# Side-chain swaps in a minibinder against a Mesorhizobium DUF6916 protein

Target, a DUF6916 domain-containing protein from Mesorhizobium: MDSPAYLGNSAPSSTVGSPTMIENLTRSHFEPHVGDVFAIATEGADVPLVLNEAKPLGTALREGGAFSLSFIGPAASLLPQATYPLRHAVLGEVEIFIVPVGRHKDGVVYEAVFT

Starting binder, 63 residues: SRLVRERAAELRRLFDEFPEIAERIYRRFAGALRAAGGELSDEEIFLITFEVIKRWHEFRKNQ

Predicted structure:
């Protein structure tokens, strides 16, 4: 059995993807995108979540501190609490743990804490 | 404080009813808040996290 050469298995696992990606996203990275759609890919149609709010948490409103995100998703598609890969045209893919916490006329409201 | 003790008792009942889900929400939120650099006191982290679990529970009941 010859070892498949892996065809140059040297594909550098430089799955480093985009080394220029913004790391340690902060509230100020999200705030300009309030109103934007963040999409979760599914086997069917993507689930669109609209970023509704990015607010600081705690009593000291400092840059880089803890903050929460609020998203509104479709009324007919309830996502259970879990971590999802949300895609955004500028921020790329961000893994966010979201929790359904309410219902608006516009759909289901989800909360997340991001660090 | 009395508020924290009352909320802790309420949270314990939620953990009895939804042991896996409530613990997961608590761990993820409280953990993230602690990792954010320690500006929040333990009481603040608890109260913020409790509010999310309470809102999730109210949402679930009103489905």
């Amino acid at each position: 059995m010859d070892s498949p050469a892996y065809l140059g298995n040297s594909a550098p696992s430089s799955t480093v993807g985009s080394p220029t990606m913004i790391e340690n996203l902060t509230r100020s990275h999200f705030e300009p995108h309030v109103g934007d759609v963040f999409a979760i890919a599914t086997e069917g149609a993507d689930v669109p979540l609209v970023l509704n709010e990015a607010k600081p948490l705690g009593t000291a409103l400092r840059e880089g501190g803890a903050f929460s995100l609020s998203f509104i998703g479709p009324a007919a598609s309830l996502l259970p609490q879990a971590t999802y890969p949300l895609r955004h045209a500028v921020l790329g893919e961000v893994e966010i743990f979201i929790v359904p916490v309410g219902r608006h006329k516009d759909g289901v409201v989800y909360e997340a804490v991001f660090t | 404080s009395r508020l924290v003790r009352e909320r802790a008792a309420e949270l314990r009942r939620l953990f009895d009813e939804f042991p896996e889900i409530a613990e997961r929400i608590y761990r993820r939120f409280a953990g993230a808040l602690r990792a954010a650099g320690g500006e929040l006191s333990d009481e603040e982290i608890f109260l913020i996290t409790f509010e999310v679990i309470k809102r999730w529970h109210e949402f679930r009941k009103n489905q």

The site centred on target strand residues F97, V99, V101 and V113, with polar Q81, T83 and E111 alongside. Binder helix 2 lay across target Q81, F97 and V113, while helix 3 covered target L57 and the stretch from V99 to R103. All structures and binding outcomes were computed, not measured. Each mutant was built from and compared with the current lead, the best design up to that point.

## R28E

Binder R28, in helix 2, hydrogen-bonded to target T83 and rested against F97. With R28E, predicted affinity increased sharply, and the mutant became the current lead. Glutamate kept only the F97 contact, while binder F29 gained one with target E111. These small changes did not explain so large a gain, though the reversed charge may have contributed.

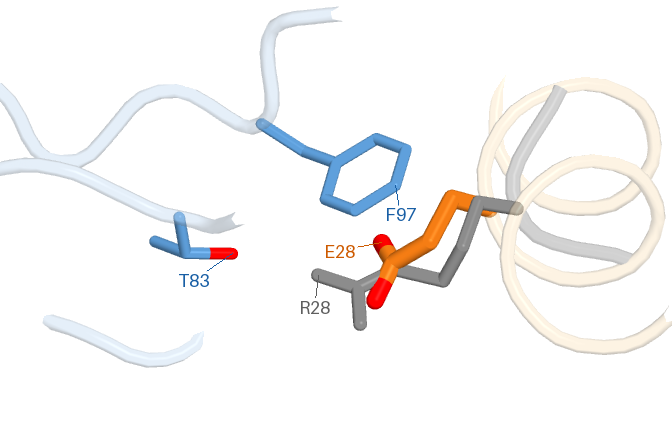
R28E beside target T83 and F97, with the old side chain gray, the new one orange and target residues blue. Throughout, dashed lines are the polar contacts of just the one model drawn; the text counts only contacts that most of the models share.

## F29Y+G38A+E39T

Of the three binder residues swapped, F29 contacted target F97, V99 and E111 to V113, loop residue G38 had no steady partner, and E39 only grazed the target. The mutant scored far below the current lead. It had no reliable pose. Burying a tyrosine hydroxyl or replacing a flexible loop glycine could each be costly, but the effects were not separated.

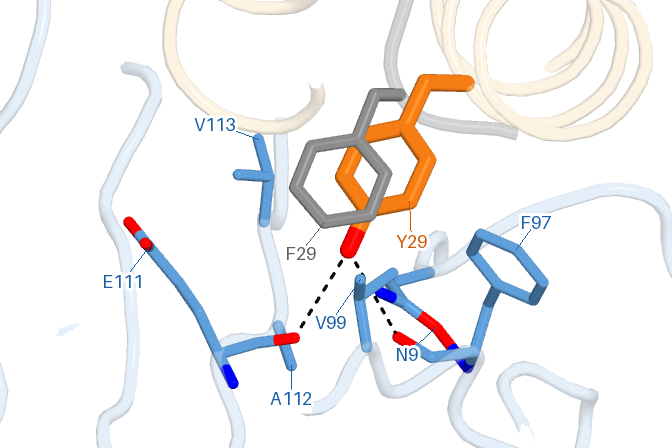
F29Y among target residues including F97, V99, E111 and V113.

## I25L

This swap moved the branch point of binder I25, a helix 2 residue set against target Q81, F97 and V99. Predicted binding was much weaker. The binder could not be placed with confidence, which suggested that shape mattered here, since leucine and isoleucine are the same size.

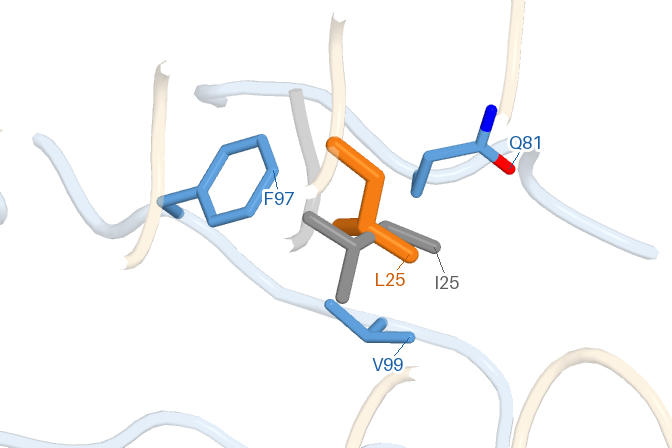
I25L with target Q81, F97 and V99.

## F29L

Leucine replaced the binder ring that spanned target F97, V99 and E111 to V113. Computed binding stayed about level, and the swap was not kept. L29 reached only F97 and V113, and binder L40 lost target G58. The ring and its broader coverage therefore appeared dispensable.

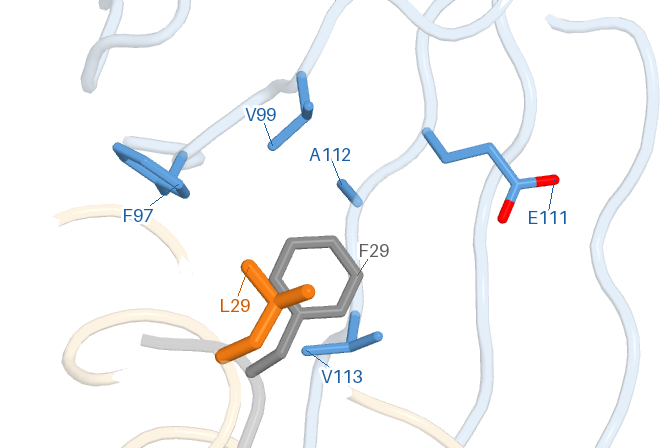
F29L with target F97, V99, E111, A112 and V113.

## I25M

Binder I25, in contact with target Q81, F97 and V99, was changed to unbranched methionine. Predicted affinity decreased steeply. No dependable pose emerged, perhaps because a flexible chain could not reproduce the compact fit of isoleucine.

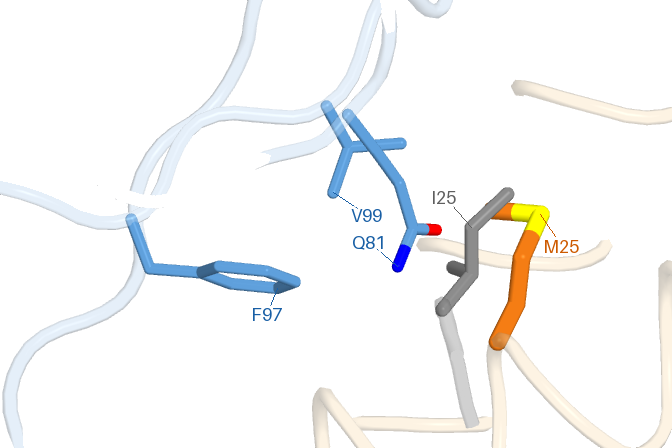
I25M beside target Q81, F97 and V99.

## R24E

In the current lead, binder R24 on helix 2 hydrogen-bonded to target T83 and lay against F97. R24E was predicted to strengthen binding and was carried forward. Glutamate retained F97 and hydrogen-bonded to target Q81 instead. A carboxylate is a good acceptor for a glutamine amide, so the new pairing may have accounted for the gain.

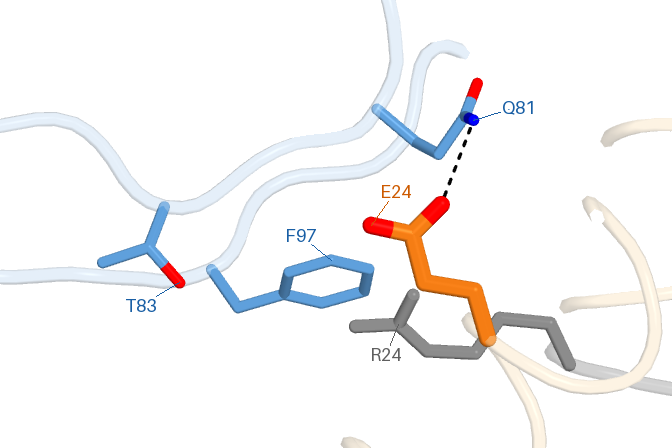
R24E with target Q81, T83 and F97.

## G37T

Threonine replaced binder G37, a loop residue with no consistent target contact. The mutant scored about the same as the current lead and was set aside. T37 found no steady partner either, as expected of a position outside the interface.

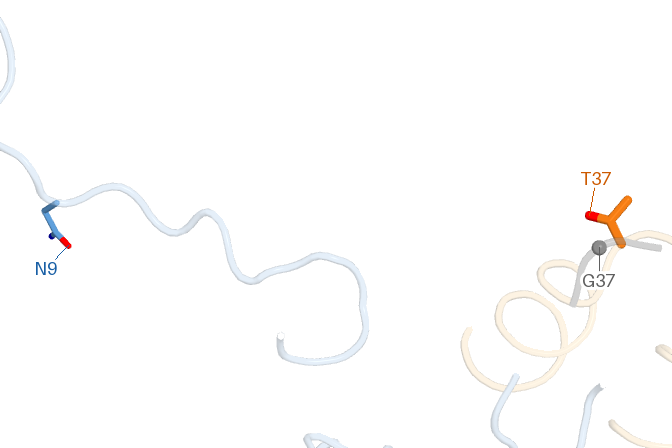
G37T shown with target N9.

## E28D

This swap shortened binder E28, which leaned on target F97, by one methylene. Computed binding went down sharply. The pose became uncertain even though the charge was unchanged. Aspartate may have lacked the necessary reach, and it is also less favorable in a helix.

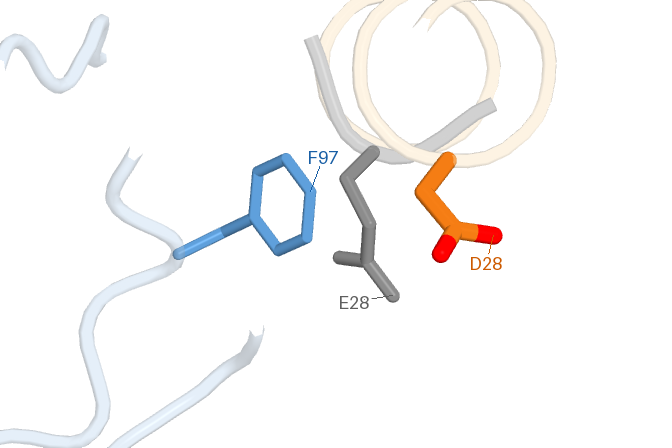
E28D next to target F97.

## I25V

Valine trimmed one carbon from binder I25 where it met target Q81, F97 and V99. The mutant scored far below the current lead. V25 still touched Q81 and V99 but missed F97. Together with the leucine and methionine mutants, this implied a need for both the β-branching and the length of isoleucine.

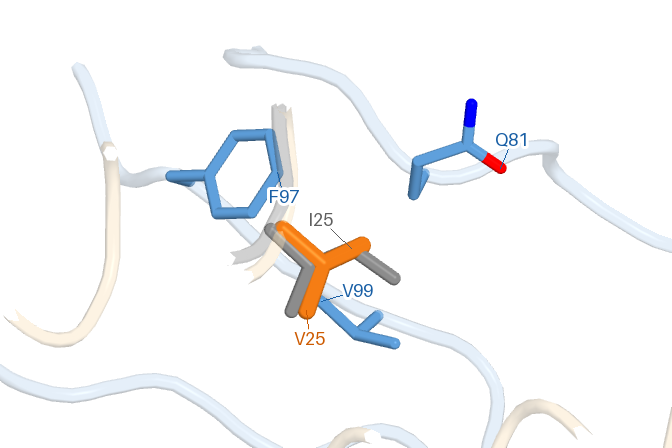
I25V among target Q81, F97 and V99.

## E28V

Binder E28, adjoining target F97, was exchanged for a small hydrophobic residue. Predicted binding was weaker. Valine still touched F97, so that contact alone seemed insufficient. The series at this position suggested that glutamate's combination of length, charge and helix preference suited it best.

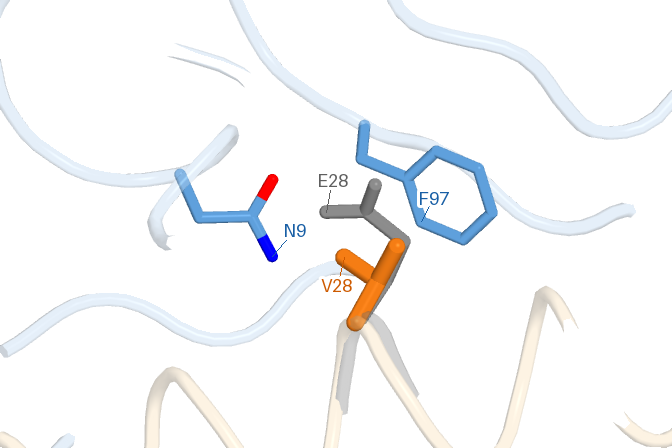
E28V with target N9 and F97.

## L14I+I21S+F29T

Before these swaps, binder L14 in helix 1 had no steady target contact, I21 rested on target Q81, and F29 covered target F97, V99, A112 and V113. Predicted affinity increased, and all three swaps entered the current lead.

S21 hydrogen-bonded to Q81, T29 touched only V113, and I14 remained without a partner. Binder R55 stopped packing against target E111 but kept their salt bridge. The new hydrogen bond was a plausible source of the gain, although none of these swaps was tested alone.

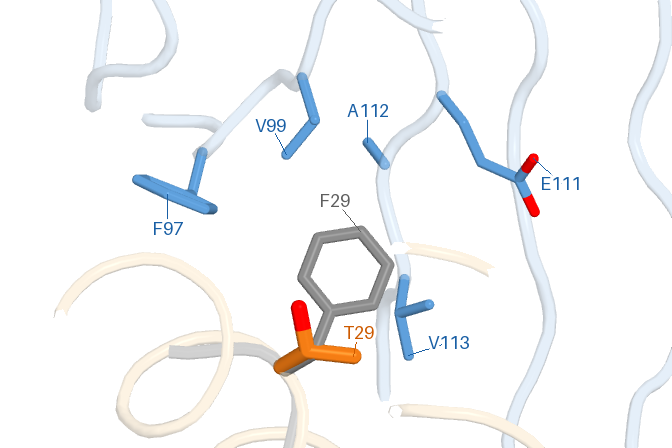
F29T with target F97, V99, E111, A112 and V113.

## A9E+G31A+W56Y

This mutant altered binder A9 and G31, neither in steady contact with the target, and W56, which lay on target V99 and P100 from helix 3. Computed binding went down. Y56 kept both partners and added target Q81, while E9 and A31 gained none. The smaller, more polar ring may have covered this hydrophobic patch less well, but the other swaps could have affected the binder's fold.

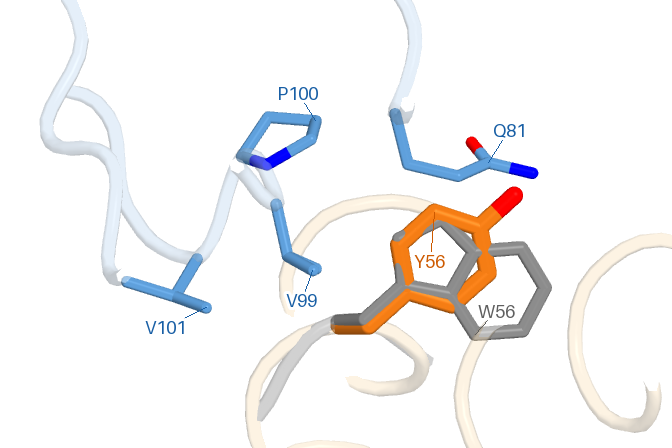
W56Y beside target Q81, V99, P100 and V101.

## A32R

Arginine replaced binder A32, a helix 2 residue touching target V113. Predicted affinity was essentially unchanged, so alanine stayed. R32 extended to target F114 and T115 and hydrogen-bonded to the latter, while binder A36 lost target A66. That loss, or the cost of ordering a long side chain, may have offset the added contacts.

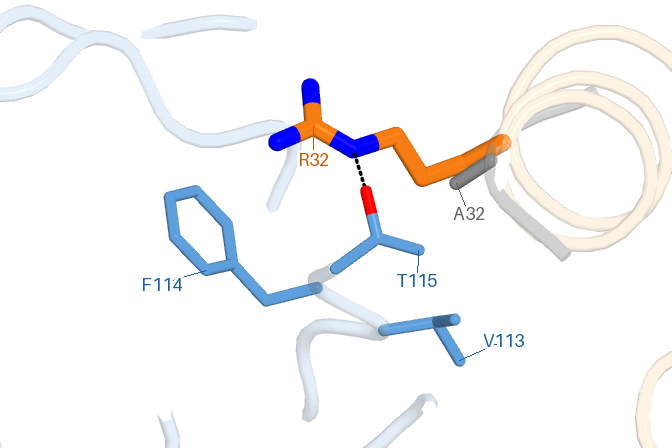
A32R with target V113, F114 and T115.

## A32R+R55M+F59L

Here A32R, facing target V113, was combined with two helix 3 swaps. Binder R55 had touched target V101 and formed a salt bridge with E111, and binder F59 had sat against target L78 and P100 to R103. The combination was predicted to weaken binding greatly. It gave no trustworthy pose. Because A32R alone was neutral, loss of the salt bridge, the aromatic ring or both was the likelier cause.

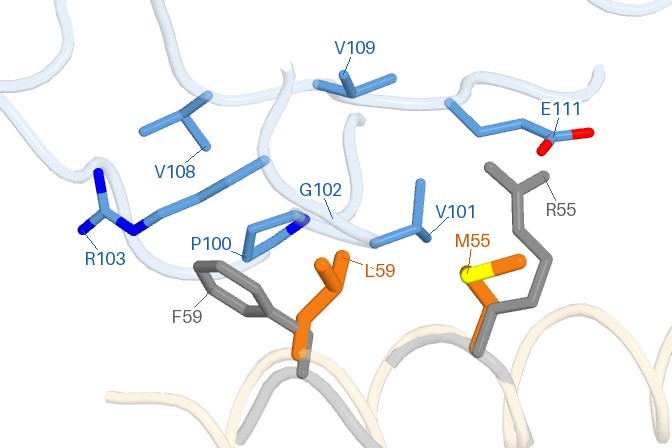
F59L and R55M laid onto the earlier design's pose, with target P100 to R103, V108, V109 and E111.

## S21G+A32R+W56Y

These swaps replaced binder S21, hydrogen-bonded to target Q81, along with A32 on target V113 and W56 on target V99 and P100. The mutant scored below the current lead.

G21 held Q81 through a backbone hydrogen bond, R32 touched only target F114, and Y56 kept only V99. Binder A36 and F59 also lost target A66 and R103, respectively. Both mutants containing W56Y had lost ground, which hinted at a preference for tryptophan without isolating it.

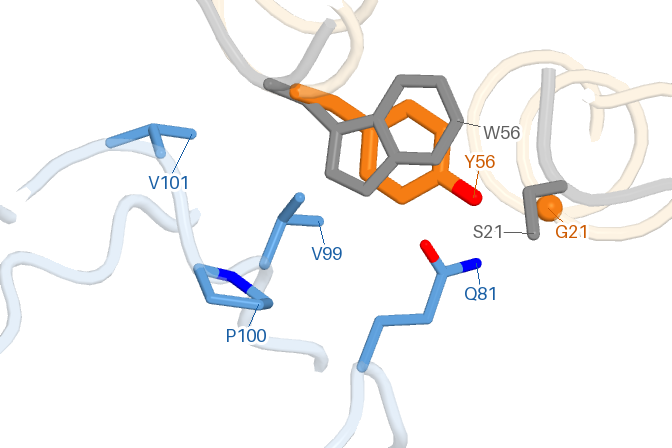
W56Y and S21G with target Q81, V99, P100 and V101.

## E28N+L40M+F59A

The binder residues changed were E28 on target F97, loop residue L40, which only brushed target L57, G58 and A66, and F59 on target L78 and P100 to R103. Predicted binding was far weaker. No reliable complex was obtained. Removing the ring was one likely cause, but asparagine also shares the short length of aspartate, which had fared badly at position 28.

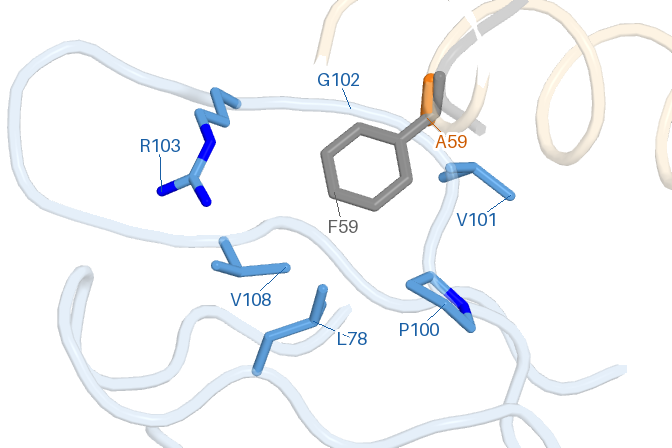
F59A overlaid on the earlier design's pose, with target L78, P100 to R103 and V108.

## S21T+L33F+F59V

This mutant enlarged binder S21 at target Q81 and binder L33 at target V113, and shrank F59 beside target L78 and P100 to R103. Computed binding went down steeply. The binder's placement was uncertain. The result fitted a need for the ring at position 59, although crowding from either enlarged residue could not be excluded.

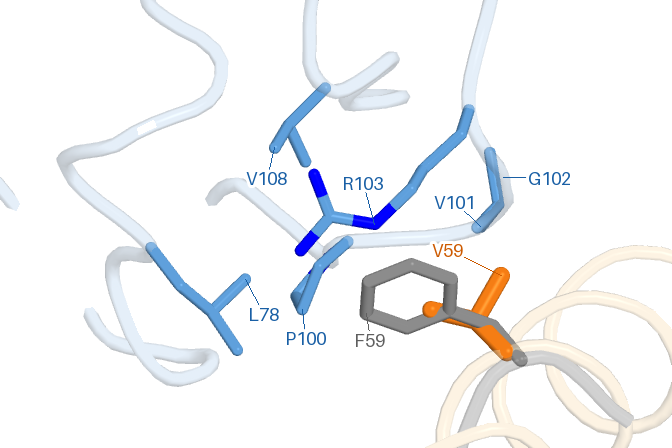
F59V placed on the earlier design's pose, with target L78, P100 to R103 and V108.

## L14I+I21S+R24E+R28E+F29T

The best design carried these five swaps, scored far above the starting binder and had a confidently predicted interface. In that model, binder E39 also formed a salt bridge with target R62, and binder Q63 hydrogen-bonded to target R103.

Final sequence: SRLVRERAAELRRIFDEFPESAEEIYRETAGALRAAGGELSDEEIFLITFEVIKRWHEFRKNQ

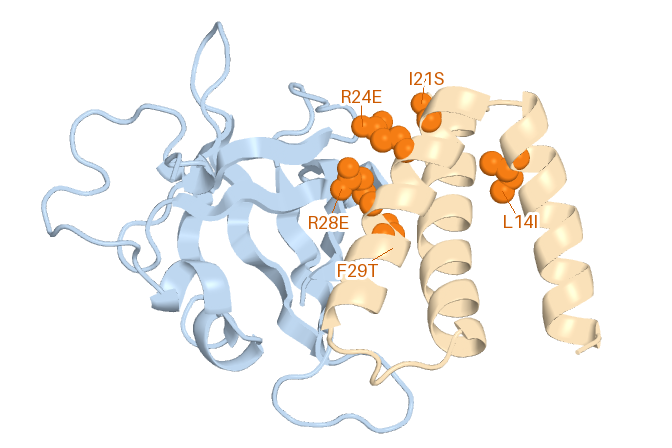
The final complex, with the target pale blue, the binder pale orange and side chains that differ from the start as orange spheres.

The predictions favored a closely fitted hydrophobic centre with polar residues beside it. On binder helix 2, that meant isoleucine at 25 against target Q81 and V99, and glutamate in place of arginine at 24 and 28 beside target F97. Serine at 21 may have helped by hydrogen-bonding to Q81, and position 29 needed no aromatic ring. On helix 3, the evidence came only from combined swaps, but it favored keeping W56 over target V99 and P100, F59 against target L78 and P100 to R103, and R55 paired with target E111.

The predictions disfavored even conservative swaps at binder position 25, shorter side chains at 28 and every mutant that removed F59. Added bulk at 32 or 37 brought no computed benefit, even where it created new contacts.